# Side-chain substitutions in a minibinder against a DUF488 domain-containing protein

The target was a DUF488 domain-containing protein.

Target sequence: MVNFKTIGYGGRDSNSLIKALKEMNAEAVIDVRHKPYCGWNRDFCGEVLKDKLAAEGIDYLWISDLGNMSRDINKIKLVNEARGIEKVLSVATQYEYDTVVLLCAEADEKKCHRSYVRDKLAAAVNLPSFHPV

Starting binder sequence: NNNVKISENQVKHISDLIKELRKKGEKVPEEYKVSDSEIDEIEKLLKEAGKSENSKKPLEEIEKRTEKLLKKSQKYLGPPLRAIIKSVKKIKQ

Structure prediction before any mutation:
């Protein structure tokens, strides 16, 4: 059964992010940012981050459907939650991931929607209709 | 325990990964391109594995060839190539 974890790159450089991902046994990173840009470190921009992770054998996907459009963390509003959840479960089944790490910017998990997304994914994999390969 | 037998469901799964590999391969820059003949050899080995009494040798050859392609093309084709390798390793366990 696939395991979902979370990470934020706030307060990290790319080397410490990669180290943390390896310690988590990450096989894939799902970027849940609304836009995959980082103004203070180009290493966290999606195309650069994808290349860095690929060099370490870690898959990277940006799924904008799971981006949070709300500025109020108490009122999370994802771009398209149902479609985003389906995309993650589909790719995790297709590629047989055991560990997937959801990524956003904030260091503090309480300031980011990533735990909400993790909990939705964890609930979805426990449904009787979910059939991994 | 040296006998390994790939199931029909496992053959189908790896076959679907090979189809994904071909699809993604259509848009790969020339430097990272994987030839149709390289993919065809993996597909032939998969069919051989599915028909064999013992699938171990063709699965080992799939793994070896796929690892070589991964080294060349992981920037563009990493996910399906890693998935094939992982599937083969699980079956051989």
């Amino acid at each position: 059964m696939v395991n979902f974890k979370t990470i934020g790159y706030g307060g990290r450089d790319s080397n410490s992010l990669i180290k943390a991902l390896k310690e988590m046994n990450a096989e894939a990173v799902i970027d849940v940012r609304h836009k995959p840009y980082c103004g203070w470190n180009r290493d966290f921009c999606g195309e650069v981050l994808k290349d860095k992770l690929a060099a370490e054998g870690i898959d990277y996907l940006w799924i904008s459907d799971l981006g949070n459009m709300s500025r109020d963390i108490n009122k999370i509003k994802l771009v398209n939650e149902a479609r985003g959840i389906e995309k993650v479960l589909s790719v995790a089944t297709q590629y047989e991931y055991d560990t997937v790490v959801l990524l956003c910017a904030e260091a503090d998990e309480k300031k980011c929607h990533r735990s909400y997304v993790r909990d939705k994914l964890a609930a979805a994999v426990n449904l009787p209709s979910f059939h991994p390969v | 325990n040296n006998n390994v037998k790939i199931s029909e469901n496992q053959v189908k799964h790896i076959s679907d990964l090979i189809k994904e590999l071909r699809k993604k391969g259509e848009k790969v820059p020339e430097e990272y391109k994987v030839s149709d003949s390289e993919i065809d050899e993996i597909e032939k080995l998969l069919k051989e594995a599915g028909k064999s009494e013992n699938s171990k040798k063709p699965l080992e050859e799939i793994e070896k060839r796929t690892e070589k392609l991964l080294k060349k093309s992981q920037k563009y084709l990493g996910p399906p190539l890693r998935a094939i390798i992982k599937s083969v390793k699980k079956i051989k366990q």

Nothing was measured at the bench: all structures and binding outcomes were computed.

## Candidate 1

The binder received valine in place of Glu20 and isoleucine in place of Pro79. Glu20 had grazed target Gln94 and Tyr95, while Pro79 had rested against target Asp59 and Tyr95. Computed binding went up, and both substitutions were kept. The new residues had the same partners, and binder His13 gained a hydrogen bond to the target's Gln94 backbone. Neither substitution could be credited separately.

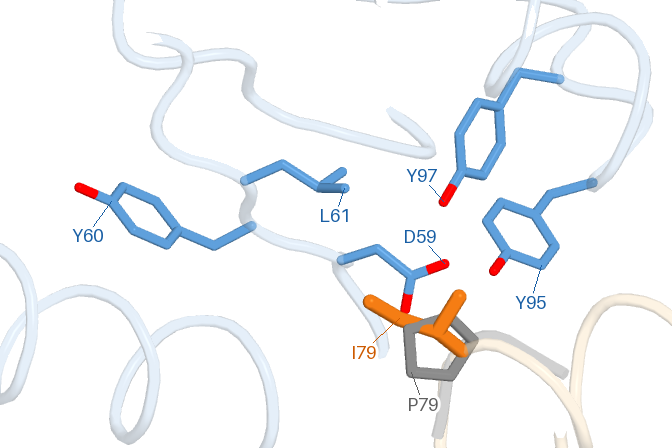
Isoleucine (orange) in place of binder Pro79 (gray), with target residues including Asp59 and Tyr95 in blue. Only one of the repeated predictions is pictured each time, with dashes for its possible hydrogen bonds; some don't hold up in repeat predictions, and the text doesn't count them.

## Candidate 2

Tyrosine was tried in place of binder Lys90, which had formed a salt bridge with target Glu96. Computed binding went down, so lysine stayed. Tyrosine found no lasting partner, suggesting that the charge pair had been useful.

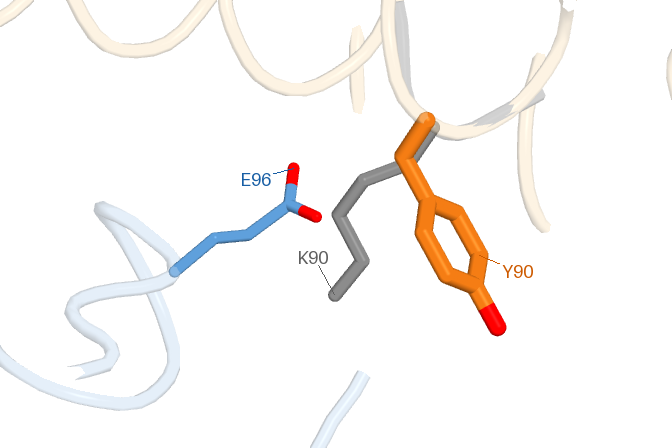
Tyrosine in place of binder Lys90, with target Glu96.

## Candidate 3

This binder carried lysine in place of Arg82 and asparagine in place of Lys86. Arg82 had lain against target Gly57 and paired with Asp59. Lys86 had formed salt bridges with target Glu27 and Asp98 and a hydrogen bond to the Glu96 backbone. Computed binding went down sharply, and both were discarded. The binder could no longer be placed reliably, perhaps because it had lost a positive charge facing an acidic patch.

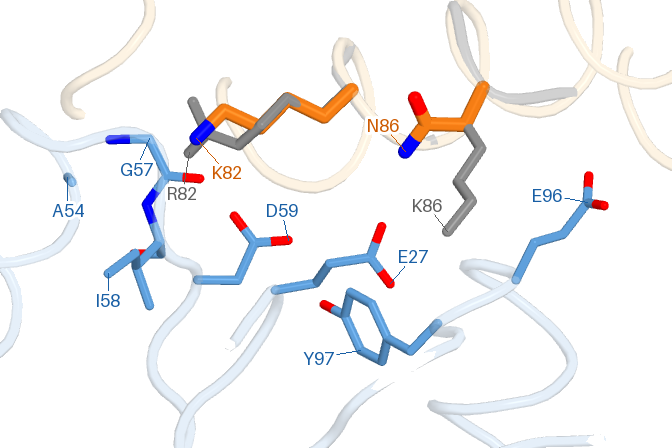
Lysine in place of binder Arg82 and asparagine in place of Lys86, overlaid on the earlier pose near target Glu27, Asp59 and Glu96.

## Candidate 4

Histidine stood in place of binder Ile79, and methionine in place of Ala83. Both old residues had touched target Tyr95, and Ile79 also Asp59. Computed binding went down steeply, and neither was retained. No dependable binding arrangement emerged; the larger side chains may have crowded target Tyr95.

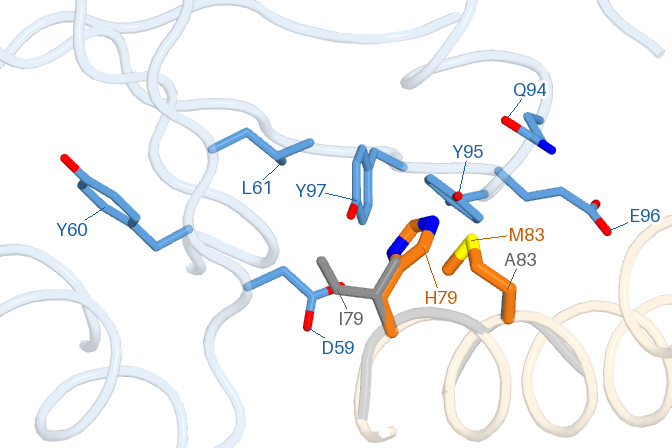
Histidine in place of binder Ile79 and methionine in place of Ala83, overlaid on the earlier pose near target Asp59 and Tyr95.

## Candidate 5

The binder took asparagine in place of His13 and proline in place of Ile79. His13 had hydrogen-bonded to target Gln94 and Glu96 and touched Val133; Ile79 had met target Asp59 and Tyr95. Computed binding went down, leaving the best design so far unchanged. Proline kept isoleucine's partners, but asparagine only brushed target Glu96, which also lost its hydrogen bond from binder Ser87. Those missing bonds plausibly contributed.

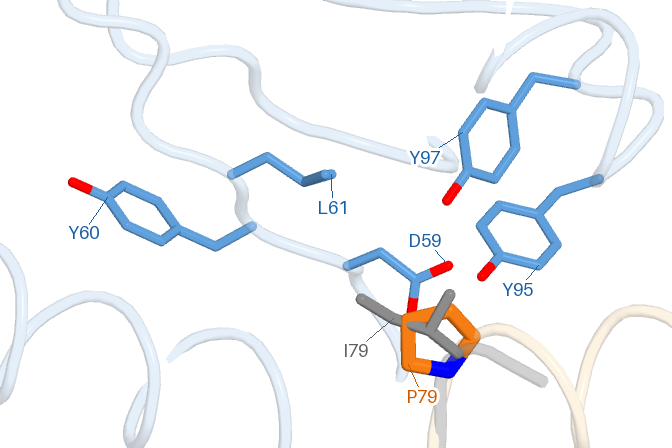
Proline in place of binder Ile79, near target Asp59 and Tyr95.

## Candidate 6

Glutamate was put in place of binder Val20, and serine in place of Gln74. Valine had lightly touched target Gln94 and Tyr95, and glutamine target Ala54 and Ala55. Computed binding went up, making this the best design so far. Glu20 now hydrogen-bonded to target Gln94 and Tyr95, and Ser74 to the target's Ala54 backbone. Glutamate had lacked these bonds in the starting design, so they probably depended on how the other substitutions seated the binder.

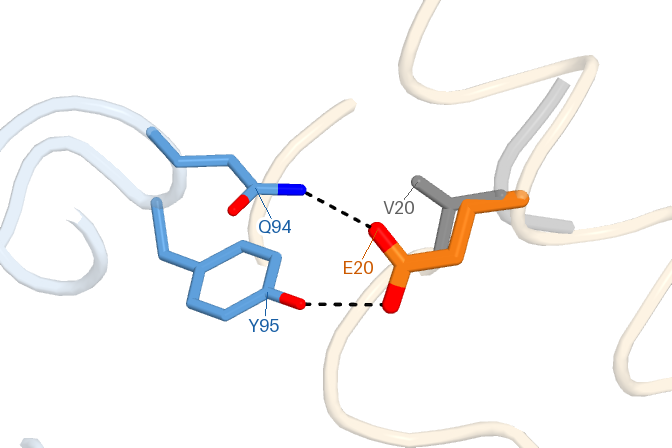
Glutamate in place of binder Val20, with target Gln94 and Tyr95.

## Candidate 7

Next came leucine in place of binder Arg82 and glutamate in place of Lys86. The arginine had paired with target Asp59, the lysine with target Glu27 and Asp98. Computed binding went far down, and the pair was dropped. The binder's position became uncertain. A likely cause was the removal of both positive charges, compounded by setting an acid opposite other acids.

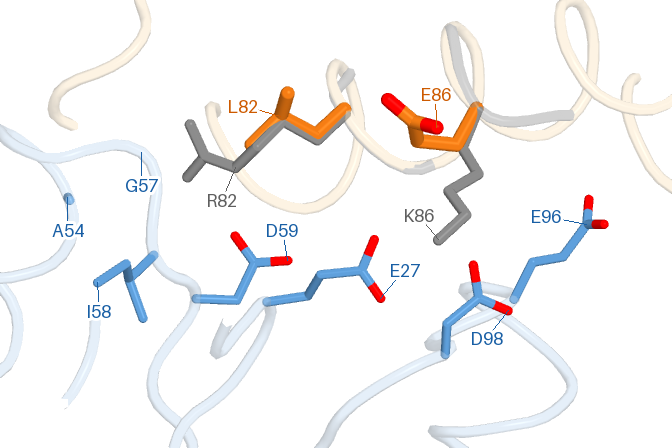
Leucine in place of binder Arg82 and glutamate in place of Lys86, overlaid on the earlier pose near target Glu27, Asp59 and Asp98.

## Candidate 8

Asparagine in place of binder His13 was combined with aspartate in place of Lys75. His13 had engaged target Gln94, Glu96 and Val133, and Lys75 had formed a salt bridge with target Asp51. Computed binding went down greatly; neither was kept. Both new residues made only glancing contacts, and binder Ser74 lost its hydrogen bond. Weakening the hold of two helices at once may have explained the drop.

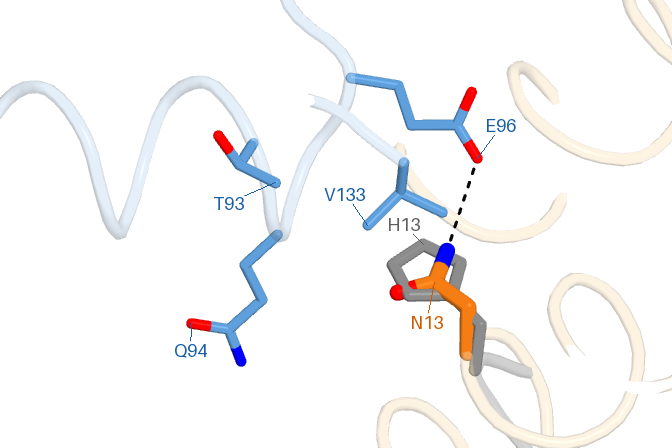
Asparagine in place of binder His13, near target Gln94, Glu96 and Val133.

## Candidate 9

Arginine was introduced in place of both binder Lys75, the partner of target Asp51, and binder Ile79, which had touched target Asp59 and Tyr95. Computed binding went down sharply, and both were rejected. Arg75 preserved the salt bridge. Arg79 added contacts with target Leu61 and the Tyr60 backbone but approached target Lys50, while binder Ser74 lost its bond. Repulsion between positive charges may have outweighed the additions.

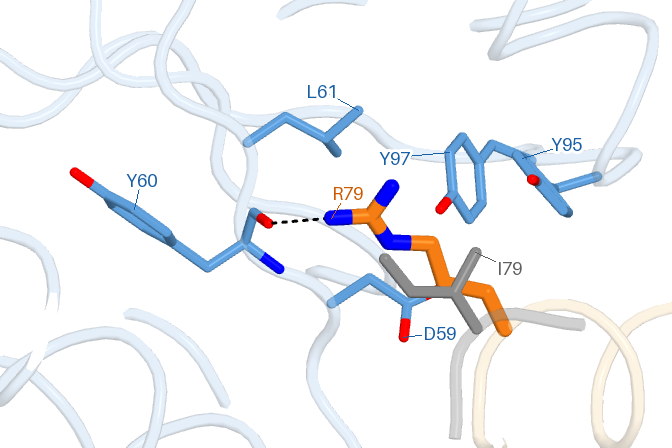
Arginine in place of binder Ile79, near target Asp59, Tyr60, Leu61 and Tyr95.

## Candidate 10

The sole substitution was valine in place of binder Ile79, which had sat against target Asp59 and Tyr95. Computed binding went down by a wide margin, so isoleucine remained. Valine touched the same residues, and the contacts did not explain the loss. Isoleucine's extra carbon may simply have filled the space better.

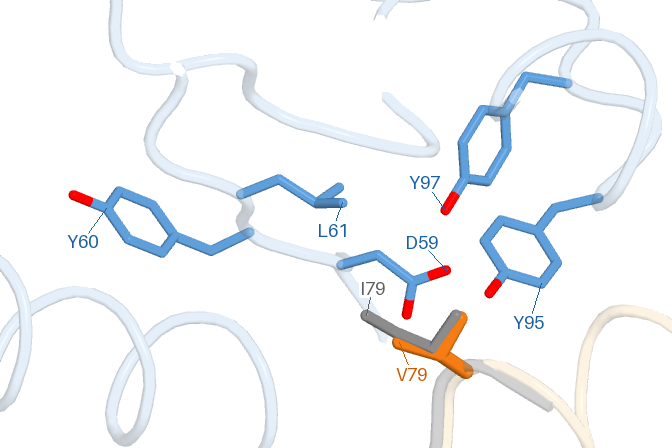
Valine in place of binder Ile79, near target Asp59, Leu61 and Tyr95.

## Candidate 11

Threonine was tested in place of binder Arg82, which had contacted target Gly57 and Asp59. Computed binding went down steeply, and arginine was retained. Threonine made no persistent contact, and binder Ser74 lost its hydrogen bond. This single substitution suggested that arginine's reach and charge were needed to engage target Asp59.

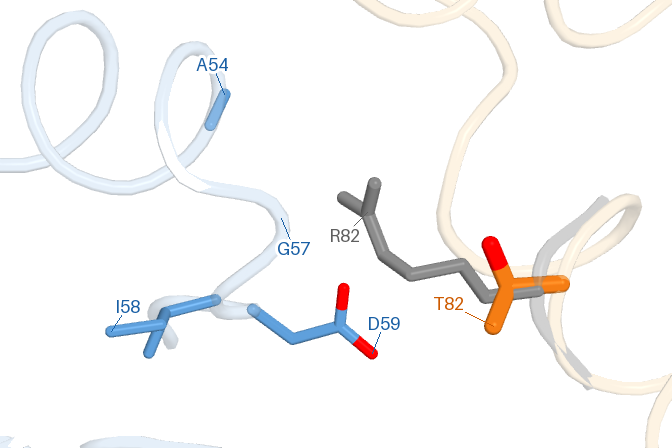
Threonine in place of binder Arg82, near target Gly57 and Asp59.

## Candidate 12

The binder had valine in place of Ile79 and methionine in place of Lys90. Isoleucine had touched target Asp59 and Tyr95; lysine had paired with target Glu96 and Asp98. Computed binding went far down, and the candidate was set aside. Methionine lay against target Glu96 without salt bridges, and binder Glu20 lost its contacts. Valine kept its partners but had already been costly alone, so methionine's share was unclear.

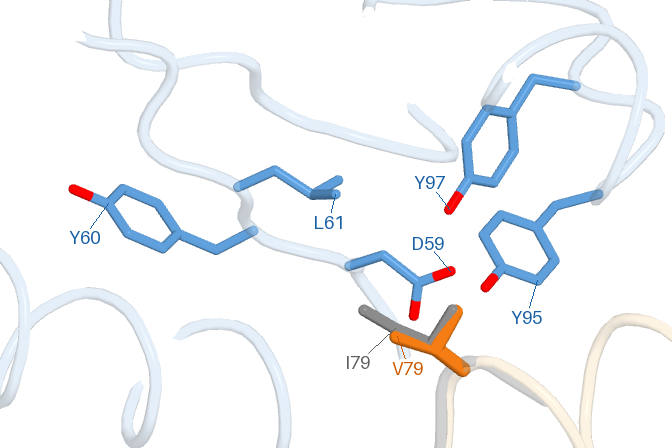
Valine in place of binder Ile79, beside target Asp59 and Tyr95.

## Candidate 13

Methionine went in place of binder Glu20, which had hydrogen-bonded to target Gln94 and Tyr95. Computed binding went down heavily, so glutamate stayed. Methionine leaned on both residues without those bonds, and binder Ser74 lost its own. In this setting, nonpolar contact apparently could not replace the polar links.

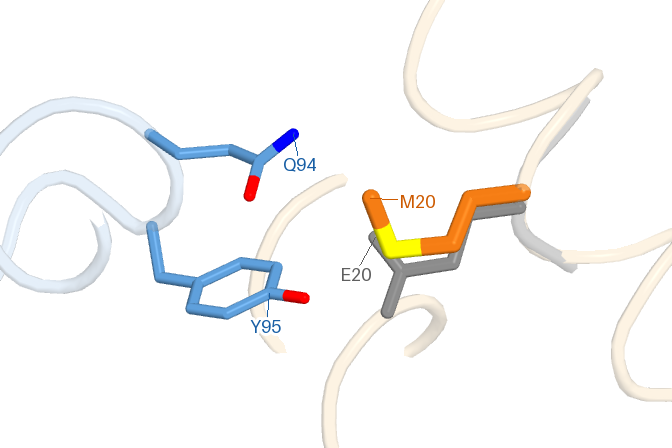
Methionine in place of binder Glu20, with target Gln94 and Tyr95.

## Candidate 14

This candidate used valine in place of binder Ser74 and proline in place of Ile79. Serine had bonded to the target's Ala54 backbone, and isoleucine had met target Asp59 and Tyr95. Computed binding went down sharply, and neither was adopted. Valine, lacking a hydroxyl, merely skimmed target Ala54, and binder Lys90 lost its salt bridge to target Asp98. Proline kept the same neighbors, although its smaller size may also have mattered.

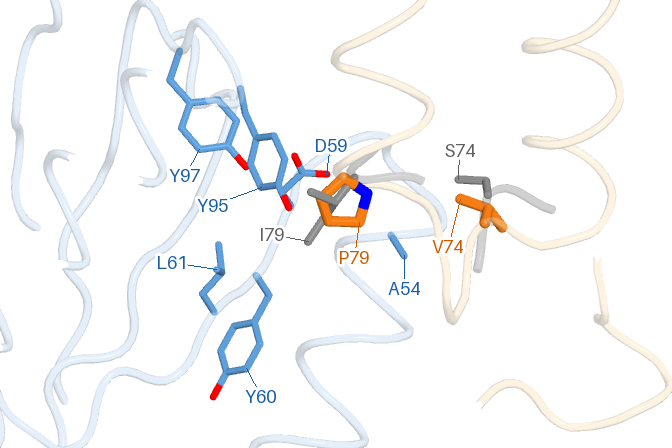
Valine in place of binder Ser74 and proline in place of Ile79, near target Ala54, Asp59 and Tyr95.

## Candidate 15

Asparagine appeared in place of binder Gly78, and tyrosine in place of Arg82. Glycine had grazed target Asp59, the arginine's salt-bridge partner. Computed binding went down greatly, and both were discarded. The binder shifted: Asn78 bonded to the target's Gly57 backbone, but Tyr82 had no stable partner, and binder His13, Glu20 and Ser74 lost hydrogen bonds. Removing arginine probably contributed, as in candidate 11.

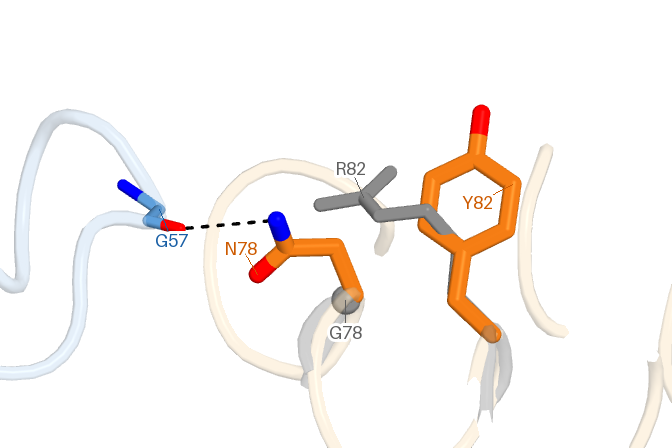
Asparagine in place of binder Gly78 and tyrosine in place of Arg82, near target Gly57, with the old binder overlaid on the new pose.

## Candidate 16

Arginine was tried in place of binder Gln10, which had made no lasting target contact. Computed binding went up, and the substitution was carried forward. Arg10 formed a salt bridge with target Glu96 and rested on target Val133. Binder Ile79 also reached target Leu61, though binder His13 lost its bond to target Glu96. The long, positive side chain seemed to more than repay that loss.

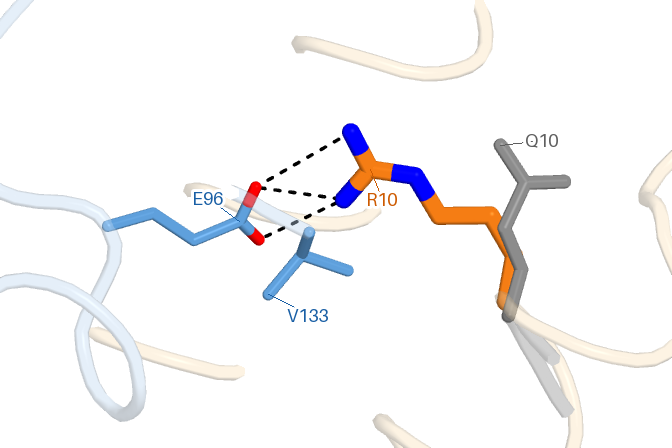
Arginine in place of binder Gln10, with target Glu96 and Val133.

## Candidate 17

The binder received tyrosine in place of Glu20 and methionine in place of Ile79. Glutamate had hydrogen-bonded to target Tyr95, and isoleucine had touched target Asp59, Leu61 and Tyr95. Computed binding went down steeply; neither was kept. Methionine preserved those contacts, but tyrosine scarcely met the target, and binder Leu17, Ser74 and Lys75 lost interactions. The bulky ring may have unsettled the fit, though its effect was not isolated.

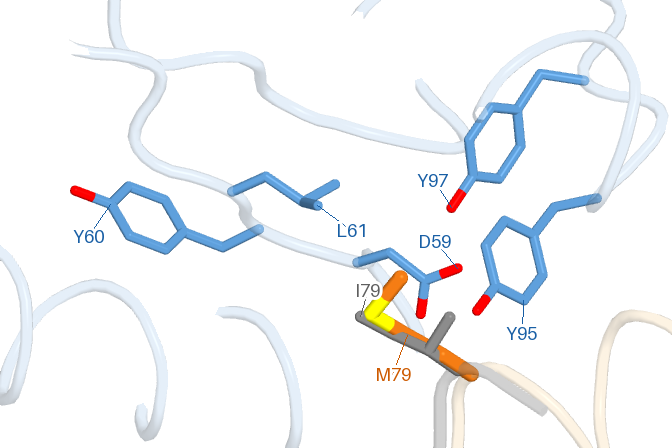
Methionine in place of binder Ile79, near target Asp59, Leu61 and Tyr95.

## Candidate 18

Serine stood in place of binder Asn9, and glutamate in place of Arg10. Asparagine had brushed target Val133, while arginine had engaged target Glu96 and Val133. Computed binding went down, and the best design so far stood. Neither new residue held a contact. Binder His13 regained its bond to target Glu96, but binder Lys90 parted from target Asp98. The lost salt bridges were the likeliest cause.

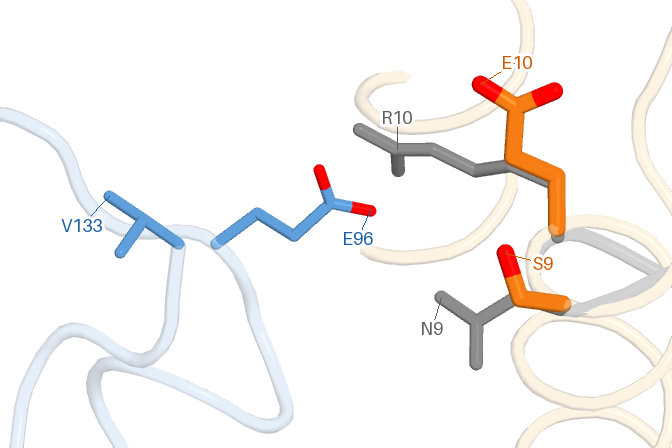
Serine in place of binder Asn9 and glutamate in place of Arg10, with target Glu96 and Val133.

## What the predictions favored

Candidate 16 was the best overall, with computed binding far above the start. It carried arginine in place of Gln10, serine in place of Gln74 and isoleucine in place of Pro79, and its interface was modelled with confidence.

Final binder sequence: NNNVKISENRVKHISDLIKELRKKGEKVPEEYKVSDSEIDEIEKLLKEAGKSENSKKPLEEIEKRTEKLLKKSSKYLGIPLRAIIKSVKKIKQ

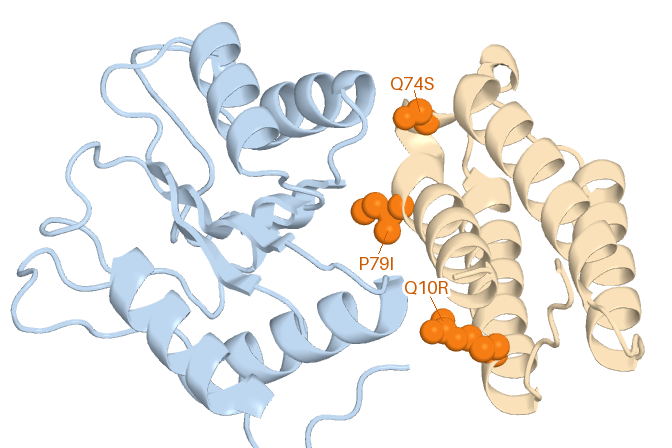
The final complex, with the target pale blue, the binder pale orange and side chains differing from the start as orange spheres.

The predictions favored long, positive side chains facing the target's acids: binder Arg10 opposite target Glu96, Lys75 opposite target Asp51, Arg82 opposite target Asp59, Lys86 opposite target Glu27 and Asp98, and Lys90 beside target Glu96 and Asp98.

Around target Tyr95, the preferred binder placed nonpolar Ile79, Leu17 and Ala83, although only Ile79 was tested alone. Hydrogen bonds completed the interface, running from binder His13, Glu20, Ser74 and Ser87 to target Gln94, Tyr95, Ala54 and Glu96, respectively.

The predictions argued against neutralizing or reversing the binder's positive charges, shortening Ile79, or trading Glu20 for a nonpolar residue once its hydrogen bonding had formed. Paired substitutions also cautioned, less firmly, against a positive charge at binder position 79 and extra bulk at position 83.